The starting design was a nanobody (VHH) that sat against the helices of a toxin from Mycobacteriales.

Target sequence: MTVSRYTVNITSTARKELAKIVRANAQLGKQLGSAIDALADNPRPHGCKKLQSVEGYRIRVREYRVLYTVSDAAITVQVFRVSKRGAAY

Starting design: EVQVVESGGGLVQPGGSLRLSCAASGFSSSSFFARMGWYRQAPGNQHERVAIIRSDGSTYYPDSVKGRFTISRDNAKNTGYLQMNSLKSEDTAVYYCATKYWDSNFREYDYWGQGTQVTVSS

Here is the predicted structure of the unmutated complex.
Amino acid sequence: MTVSRYTVNITSTARKELAKIVRANAQLGKQLGSAIDALADNPRPHGCKKLQSVEGYRIRVREYRVLYTVSDAAITVQVFRVSKRGAAY
Amino acid sequence: EVQVVESGGGLVQPGGSLRLSCAASGFSSSSFFARMGWYRQAPGNQHERVAIIRSDGSTYYPDSVKGRFTISRDNAKNTGYLQMNSLKSEDTAVYYCATKYWDSNFREYDYWGQGTQVTVSS
Repeated sequence: MTVSRYTVNITSTARKELAKIVRANAQLGKQLGSAIDALADNPRPHGCKKLQSVEGYRIRVREYRVLYTVSDAAITVQVFRVSKRGAAY
Repeated sequence: EVQVVESGGGLVQPGGSLRLSCAASGFSSSSFFARMGWYRQAPGNQHERVAIIRSDGSTYYPDSVKGRFTISRDNAKNTGYLQMNSLKSEDTAVYYCATKYWDSNFREYDYWGQGTQVTVSS
């Protein structure tokens, strides 16, 4: 029984990135996990941006970006990268 | 072993209030809480999500219950609550608690209770 609007999948690459963040900062890992889970309810939340060089979107959580694709036909979100935004601010 | 148990259902008159509880236990120390949700199924095969609370405290409510239902969580007790006010006959349903956890590799696990009956009738 599916009770969420979108199914959220996390690739093995993104899971490894998240695991490293959780081990270093559990609270930040919880914030990232909560933001990812919320994509099931709204895959294009306020503040998301479409990526330029690859298919998908990104949202920001603190100094991190969550990169994901959305298939409205399959009602699926796939998180494929979680990375630090970089030092340029 | 993980267990999720609902309580607090019952019979109430329209306009009344009930408070449901969802107790969760049996999780390993390496798992962490992602979200808890209340779902309901009325006779006639309606399945509806009525409240979500996430690990950061953010919540979600559909319009059918917004302003009347409030989800909360006591992290120390691994227990969540659904305060239901201004109940209407259309709120009559079996209410289920579902709790989602992640392991240390961000694999998610969903655990569901067996449900508690809420009946709103004069």

All structures and binding effects here were computed rather than measured, and may be mistaken. Numbering is sequential along each chain, without an antibody scheme.

The binder's R35, R49, R54 and K100 formed salt bridges with an acidic patch, target D37 and D41. Its aromatic F32, W102 and F106 covered a nonpolar surface at target L18, V22 and G33. This design served as the first lead.

## Variant 1

The binder swaps were S to D at position 104 and F to T at position 106, in CDR3. S104 had grazed target A19, while F106 had rested against target L18, V22 and G33. Following these swaps, the complex showed severely impaired predicted binding. No reliable pose emerged, plausibly because threonine could not fill the ring's space.

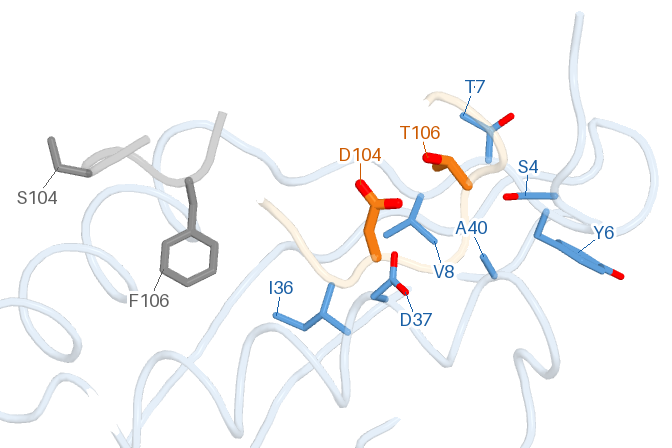
F to T at 106 and S to D at 104 (old gray, new orange), overlaid on the earlier pose near target V8, I36 and D37 (blue). In every panel, a dashed line is a polar contact in that particular model; the description keeps to bonds found in a majority of the models.

## Variant 2

R to V at position 35 (CDR1) accompanied R to Y at position 54 (CDR2). Both arginines had paired with target D37, and R54 also with target D41. There was reason to expect weaker binding. The placement was uncertain, but neutral replacements would forfeit those salt bridges.

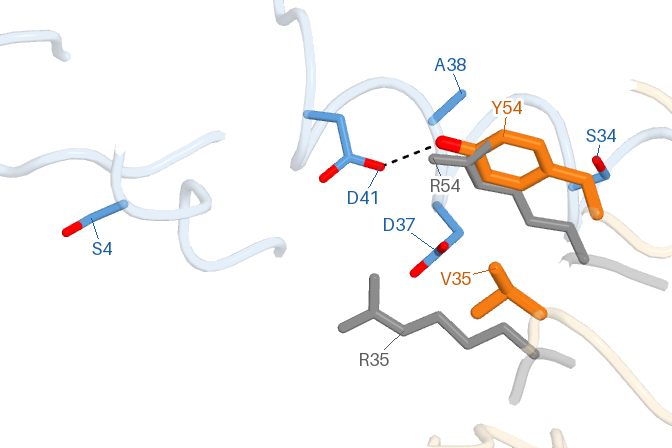
R to Y at 54 and R to V at 35, near target D37 and D41.

## Variant 3

Here K to N at position 100 and W to M at position 102 were examined. In CDR3, K100 had bridged to target D37 and W102 had covered target G33. Predicted binding was diminished, with no dependable pose. Losing the charge, the flat ring or both may have been responsible.

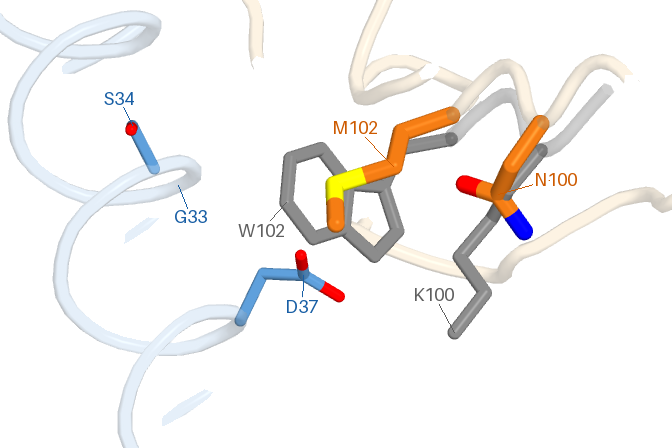
W to M at 102 and K to N at 100, near target G33 and D37.

## Variant 4

This variant combined S to P at position 29, R to F at 54, D to S at 56 and N to S at 105. R54 had engaged the acidic patch and D56 had hydrogen-bonded to target S34; the others had made little contact. Once the swaps were made, the modelled interaction was undermined. The pose was unresolved, perhaps through the loss of CDR2's polar contacts.

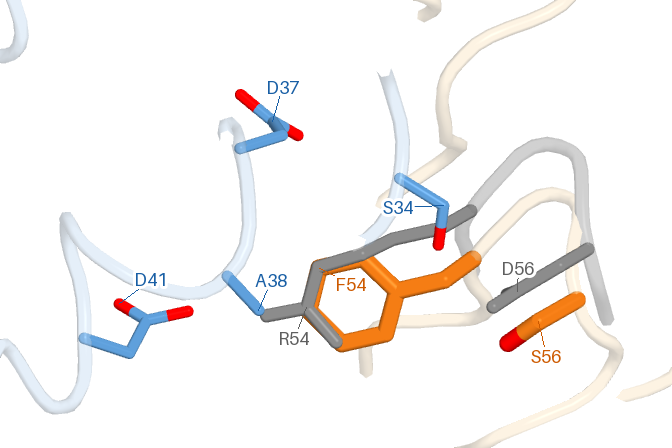
R to F at 54 and D to S at 56, near target S34, D37 and D41.

## Variant 5

The swaps were R to Y at positions 35 and 54, K to F at 100 and R to K at 107. The first three had paired with target D37, while R107 had lain against target R15. Modelling suggested that the binder lost much of its affinity. It could not be placed reliably, probably because aromatic rings substituted poorly for positive charges.

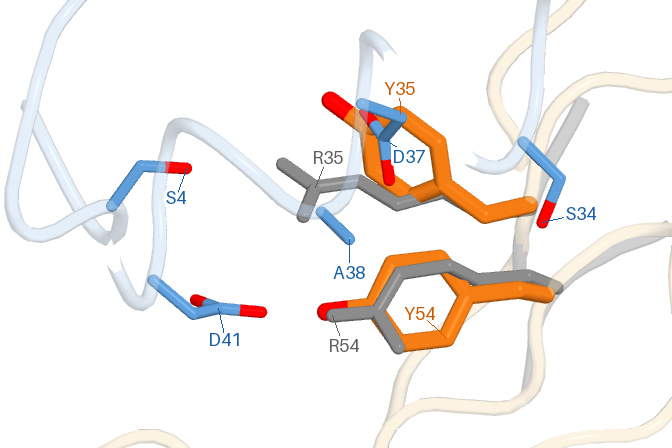
R to Y at 35 and 54, overlaid on the earlier pose near target D37 and D41.

## Variant 6

R to L at position 54 came with S to D at 55, N to D at 105 and F to Y at 106. The old residues had met, respectively, the target's acidic patch, K30 backbone, R15 and A19 (faintly), and nonpolar surface. After these swaps, predicted affinity was far lower. No clear pose identified a cause, though added negative charge near the acidic patch may have hurt.

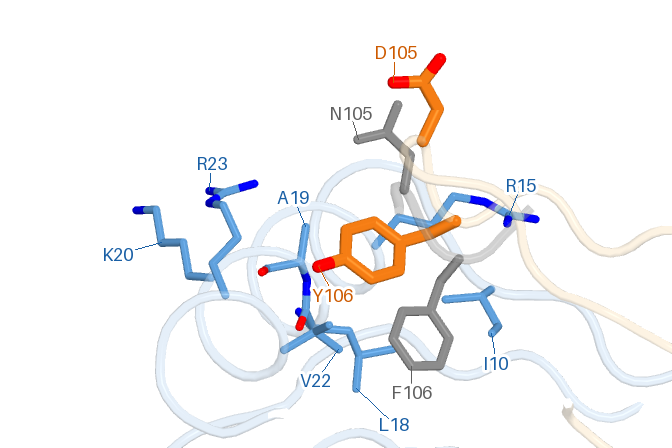
F to Y at 106 and N to D at 105, overlaid on the earlier pose near target R15, L18 and V22.

## Variant 7

The swaps were A to L at position 34 in CDR1 and, in CDR3, W to F at 102, R to K at 107 and D to E at 110. A34 and D110 had lacked steady contacts, W102 had covered target G33, and R107 had crowded the like-charged target R15. Following these swaps, the complex showed improved predicted binding, and this variant became the current lead.

In a shifted pose, L34 reached target G33 and D37, F102 met target I10 and G33, and E110 lay against target T2 and V3, hydrogen-bonding to the latter's backbone. K107 only brushed target R15, and R54 lost its bridge to target D37. Broader packing and less repulsion may have helped, but no swap was isolated.

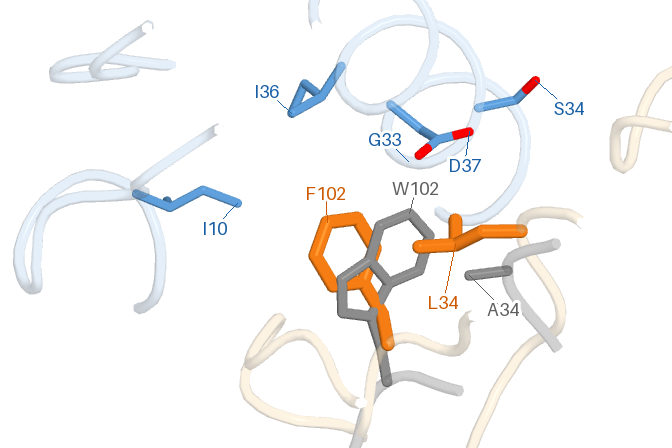
W to F at 102 and A to L at 34, near target I10, G33 and D37.

## Variant 8

CDR1 received L to K at position 34 and R to W at position 35. L34 had touched target G33 and D37, and R35 had bridged the acidic patch. There was reason to expect much weaker binding. No trustworthy pose emerged; the added lysine apparently could not make up for the lost leucine and arginine.

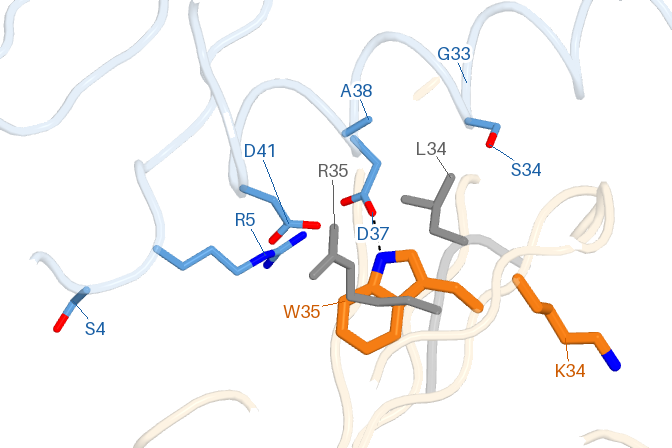
R to W at 35 and L to K at 34, near target G33, D37 and D41.

## Variant 9

Here Y to H at position 101 and S to A at position 104 were examined. Y101 had had no steady partner, and S104 had skimmed target A19. Predicted binding was enhanced, and both swaps joined the current lead.

The pose shifted, and the A104 backbone hydrogen-bonded to target R23, while H101 remained without steady contact. F32 gained target A26, and R35 lost its bridge to target D41. The benefit may have come from reseating the loops.

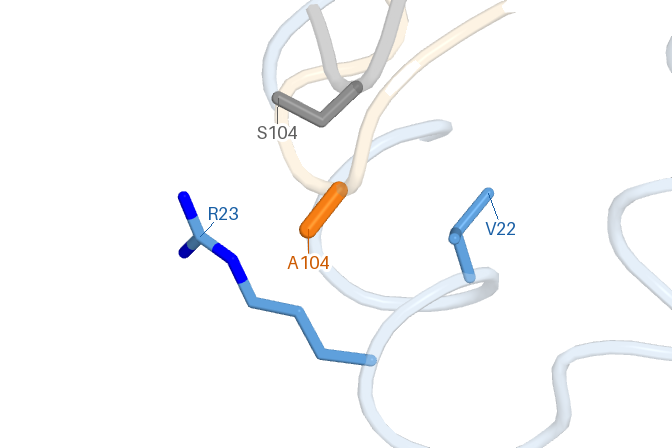
S to A at 104, near target V22 and R23.

## Variant 10

A to V at position 104 accompanied F to Q at position 106. The A104 backbone had bonded to target R23, and F106 had nestled among target I10, L18, V22 and G33. Once the swaps were made, the modelled interaction was badly undermined. The pose was uncertain, but as in variant 1, a polar residue at 106 probably suited this nonpolar surface poorly.

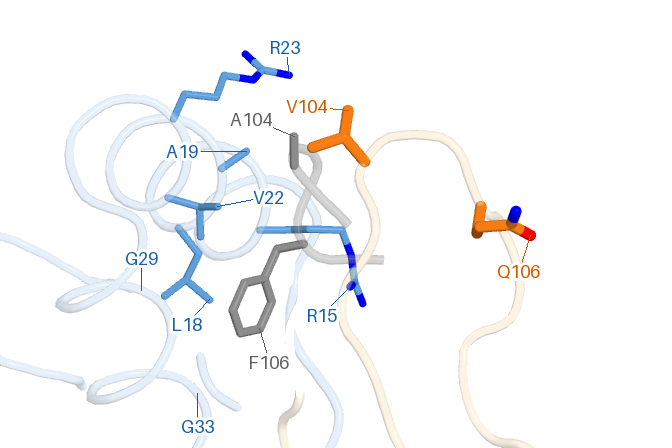
F to Q at 106 and A to V at 104, overlaid on the earlier pose near target L18, V22 and R23.

## Variant 11

The swaps were R to F at position 35 and N to L at position 105. R35 had paired with target D37, and N105 had hydrogen-bonded to target R23. Modelling suggested a large loss of affinity and gave no firm placement. Neither new side chain could make those polar bonds, a likely explanation.

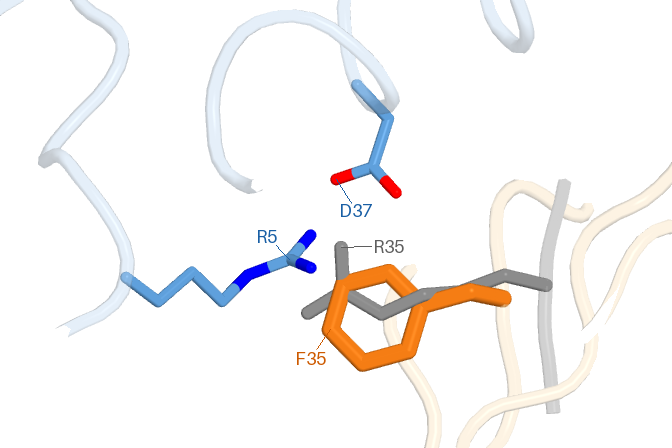
R to F at 35, near target R5 and D37.

## Variant 12

This variant combined F to W at position 32, R to K at 35, R to V at 54 and F to L at 102. Both phenylalanines had touched target V22, and both arginines target D37. After these swaps, predicted affinity was much lower. With the pose unresolved, lost charge at 54 could not be separated from the changes in shape.

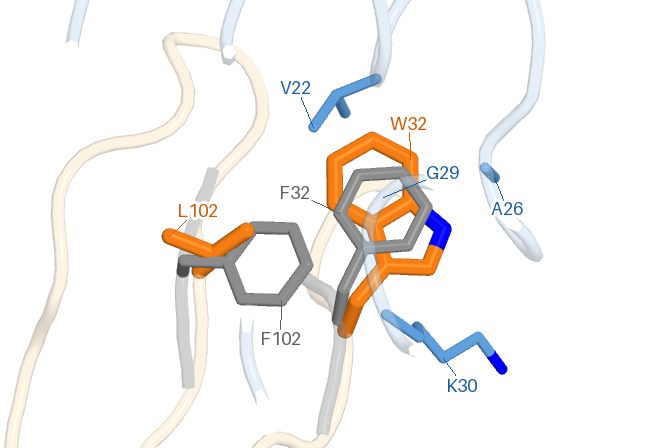
F to W at 32 and F to L at 102, overlaid on the earlier pose near target V22, A26 and K30.

## Variant 13

F to D at position 32 (CDR1) came with D to V at position 103 (CDR3). F32 had covered target V22 and A26, while D103 had scarcely reached target V22. Following these swaps, the complex showed greatly impaired predicted binding. No reliable pose emerged, perhaps because burying aspartate against nonpolar residues is costly.

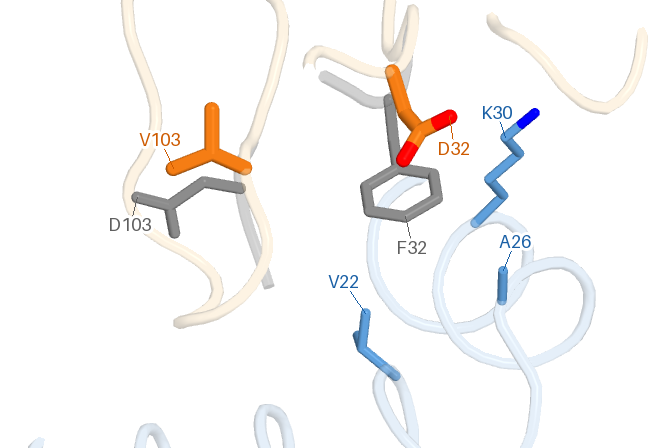
F to D at 32 and D to V at 103, near target V22 and A26.

## Variant 14

CDR3 received A to E at position 104 and E to I at position 108. The A104 backbone had bonded to target R23, while E108 had lacked a steady partner. There was reason to expect stronger binding, and this variant became the current lead.

In a shifted pose, I108 rested on V8 in a target strand, and E104 made no lasting contact. R35 regained its bridge to target D41, and F32 moved from target A26 to G29. The new hydrophobic contact plausibly helped, though neither swap was tested alone.

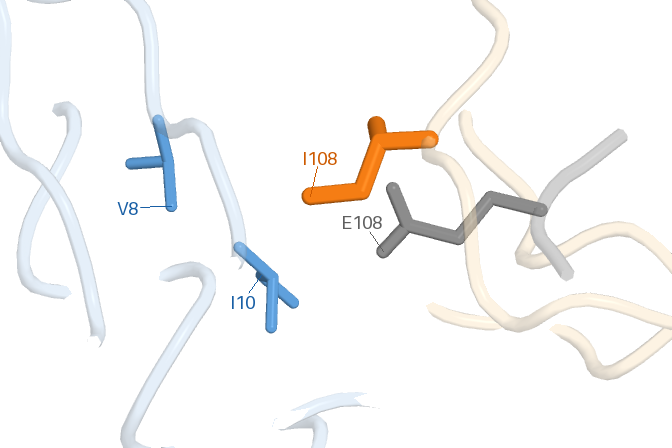
E to I at 108, near target V8 and I10.

## Variant 15

Here R to N at position 54, D to E at 56, K to D at 100 and F to W at 106 were examined. R54 and K100 had bridged to target D37, D56 had bonded to target S34, and F106 had covered target L18 and V22. Predicted binding was sharply diminished, with no dependable pose. An aspartate facing the acidic patch and an oversized ring were both plausible causes.

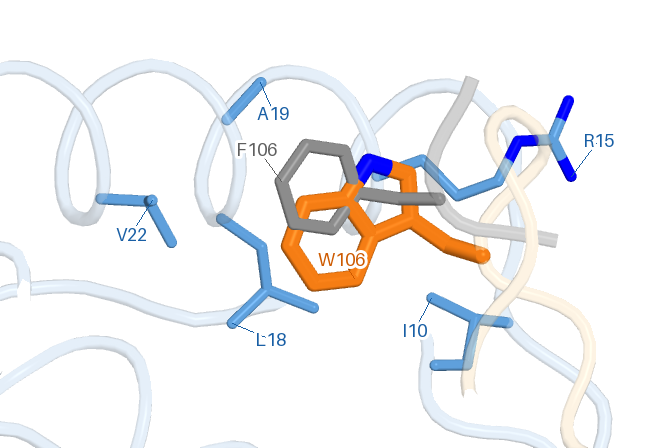
F to W at 106, near target R15, L18 and V22.

## Variant 16

The swaps were S to Q at position 55 and K to E at position 107. S55 had hydrogen-bonded to the backbone of target K30, and K107 had leaned on target R15. Once they were made, the modelled interaction was severely undermined.

Q55 bonded only to target S34, E107 still touched target R15, and F32 lost target V22 and G29. The longer glutamine may have unseated the binder, outweighing any attraction from the reversed charge.

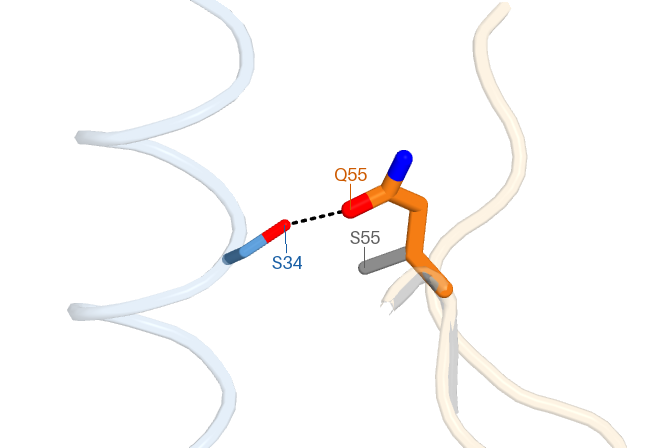
S to Q at 55, near target S34, with the old binder overlaid on the new pose.

## Variant 17

D to E at position 56 came with S to T at 58, K to R at 100 and N to L at 105. D56 and S58 had hydrogen-bonded to target S34, K100 had engaged target S4 and D37, and the N105 backbone had bonded to target R15. Modelling suggested that the binder lost much of its affinity.

E56, R100 and L105 kept the bonds to target S34, D37 and R15, respectively. However, E56 no longer lay against the helix, T58 lost steady contact and R100 lost target S4. Even conservative swaps seemingly disturbed a close fit.

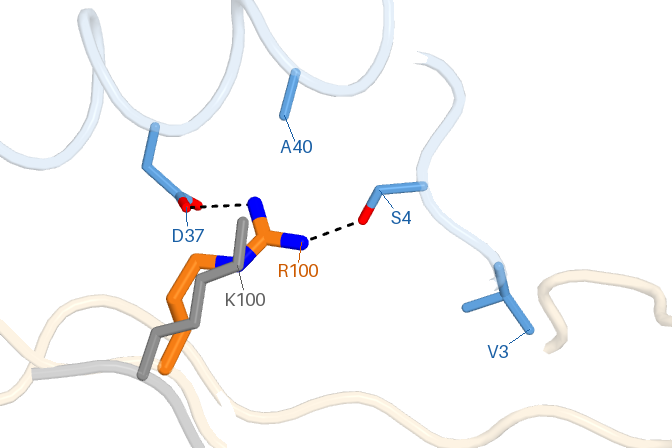
K to R at 100, near target S4 and D37.

## What the predictions favored

Variant 14 was the best design, with far better predicted binding than the start. It carried the swaps of variants 7, 9 and 14.

Final design: EVQVVESGGGLVQPGGSLRLSCAASGFSSSSFFLRMGWYRQAPGNQHERVAIIRSDGSTYYPDSVKGRFTISRDNAKNTGYLQMNSLKSEDTAVYYCATKHFDENFKIYEYWGQGTQVTVSS

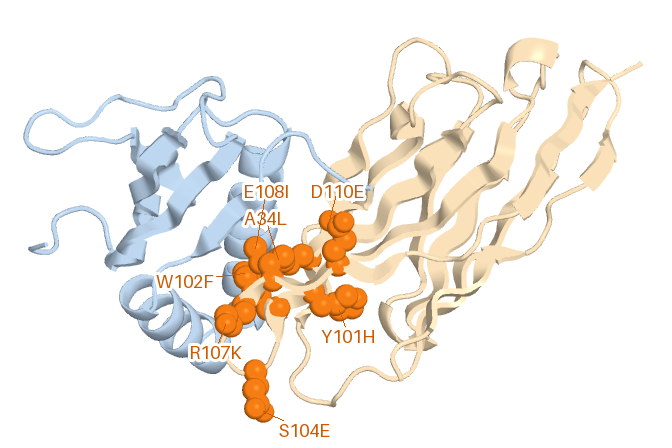
The final complex, with the target pale blue, the binder pale orange and side chains that differ from the start as orange spheres.

The predictions favored positive binder residues facing target D37 and D41: arginines at 35, 49 and 54, and lysine at 100. They favored phenylalanines at 32 and 106 around target V22, and short polar side chains at 55, 56 and 58 along the target helix bearing S34. Gains came when this core was kept and hydrophobic contact was extended, with binder L34, F102 and I108 ending up on target G33, I10 and V8, respectively.

Swaps always came in groups, so these preferences remained inferences. The predictions argued against removing positive charge opposite the acidic patch, replacing binder F32 or F106 with polar or bulkier residues, and enlarging the small polar side chains of CDR2.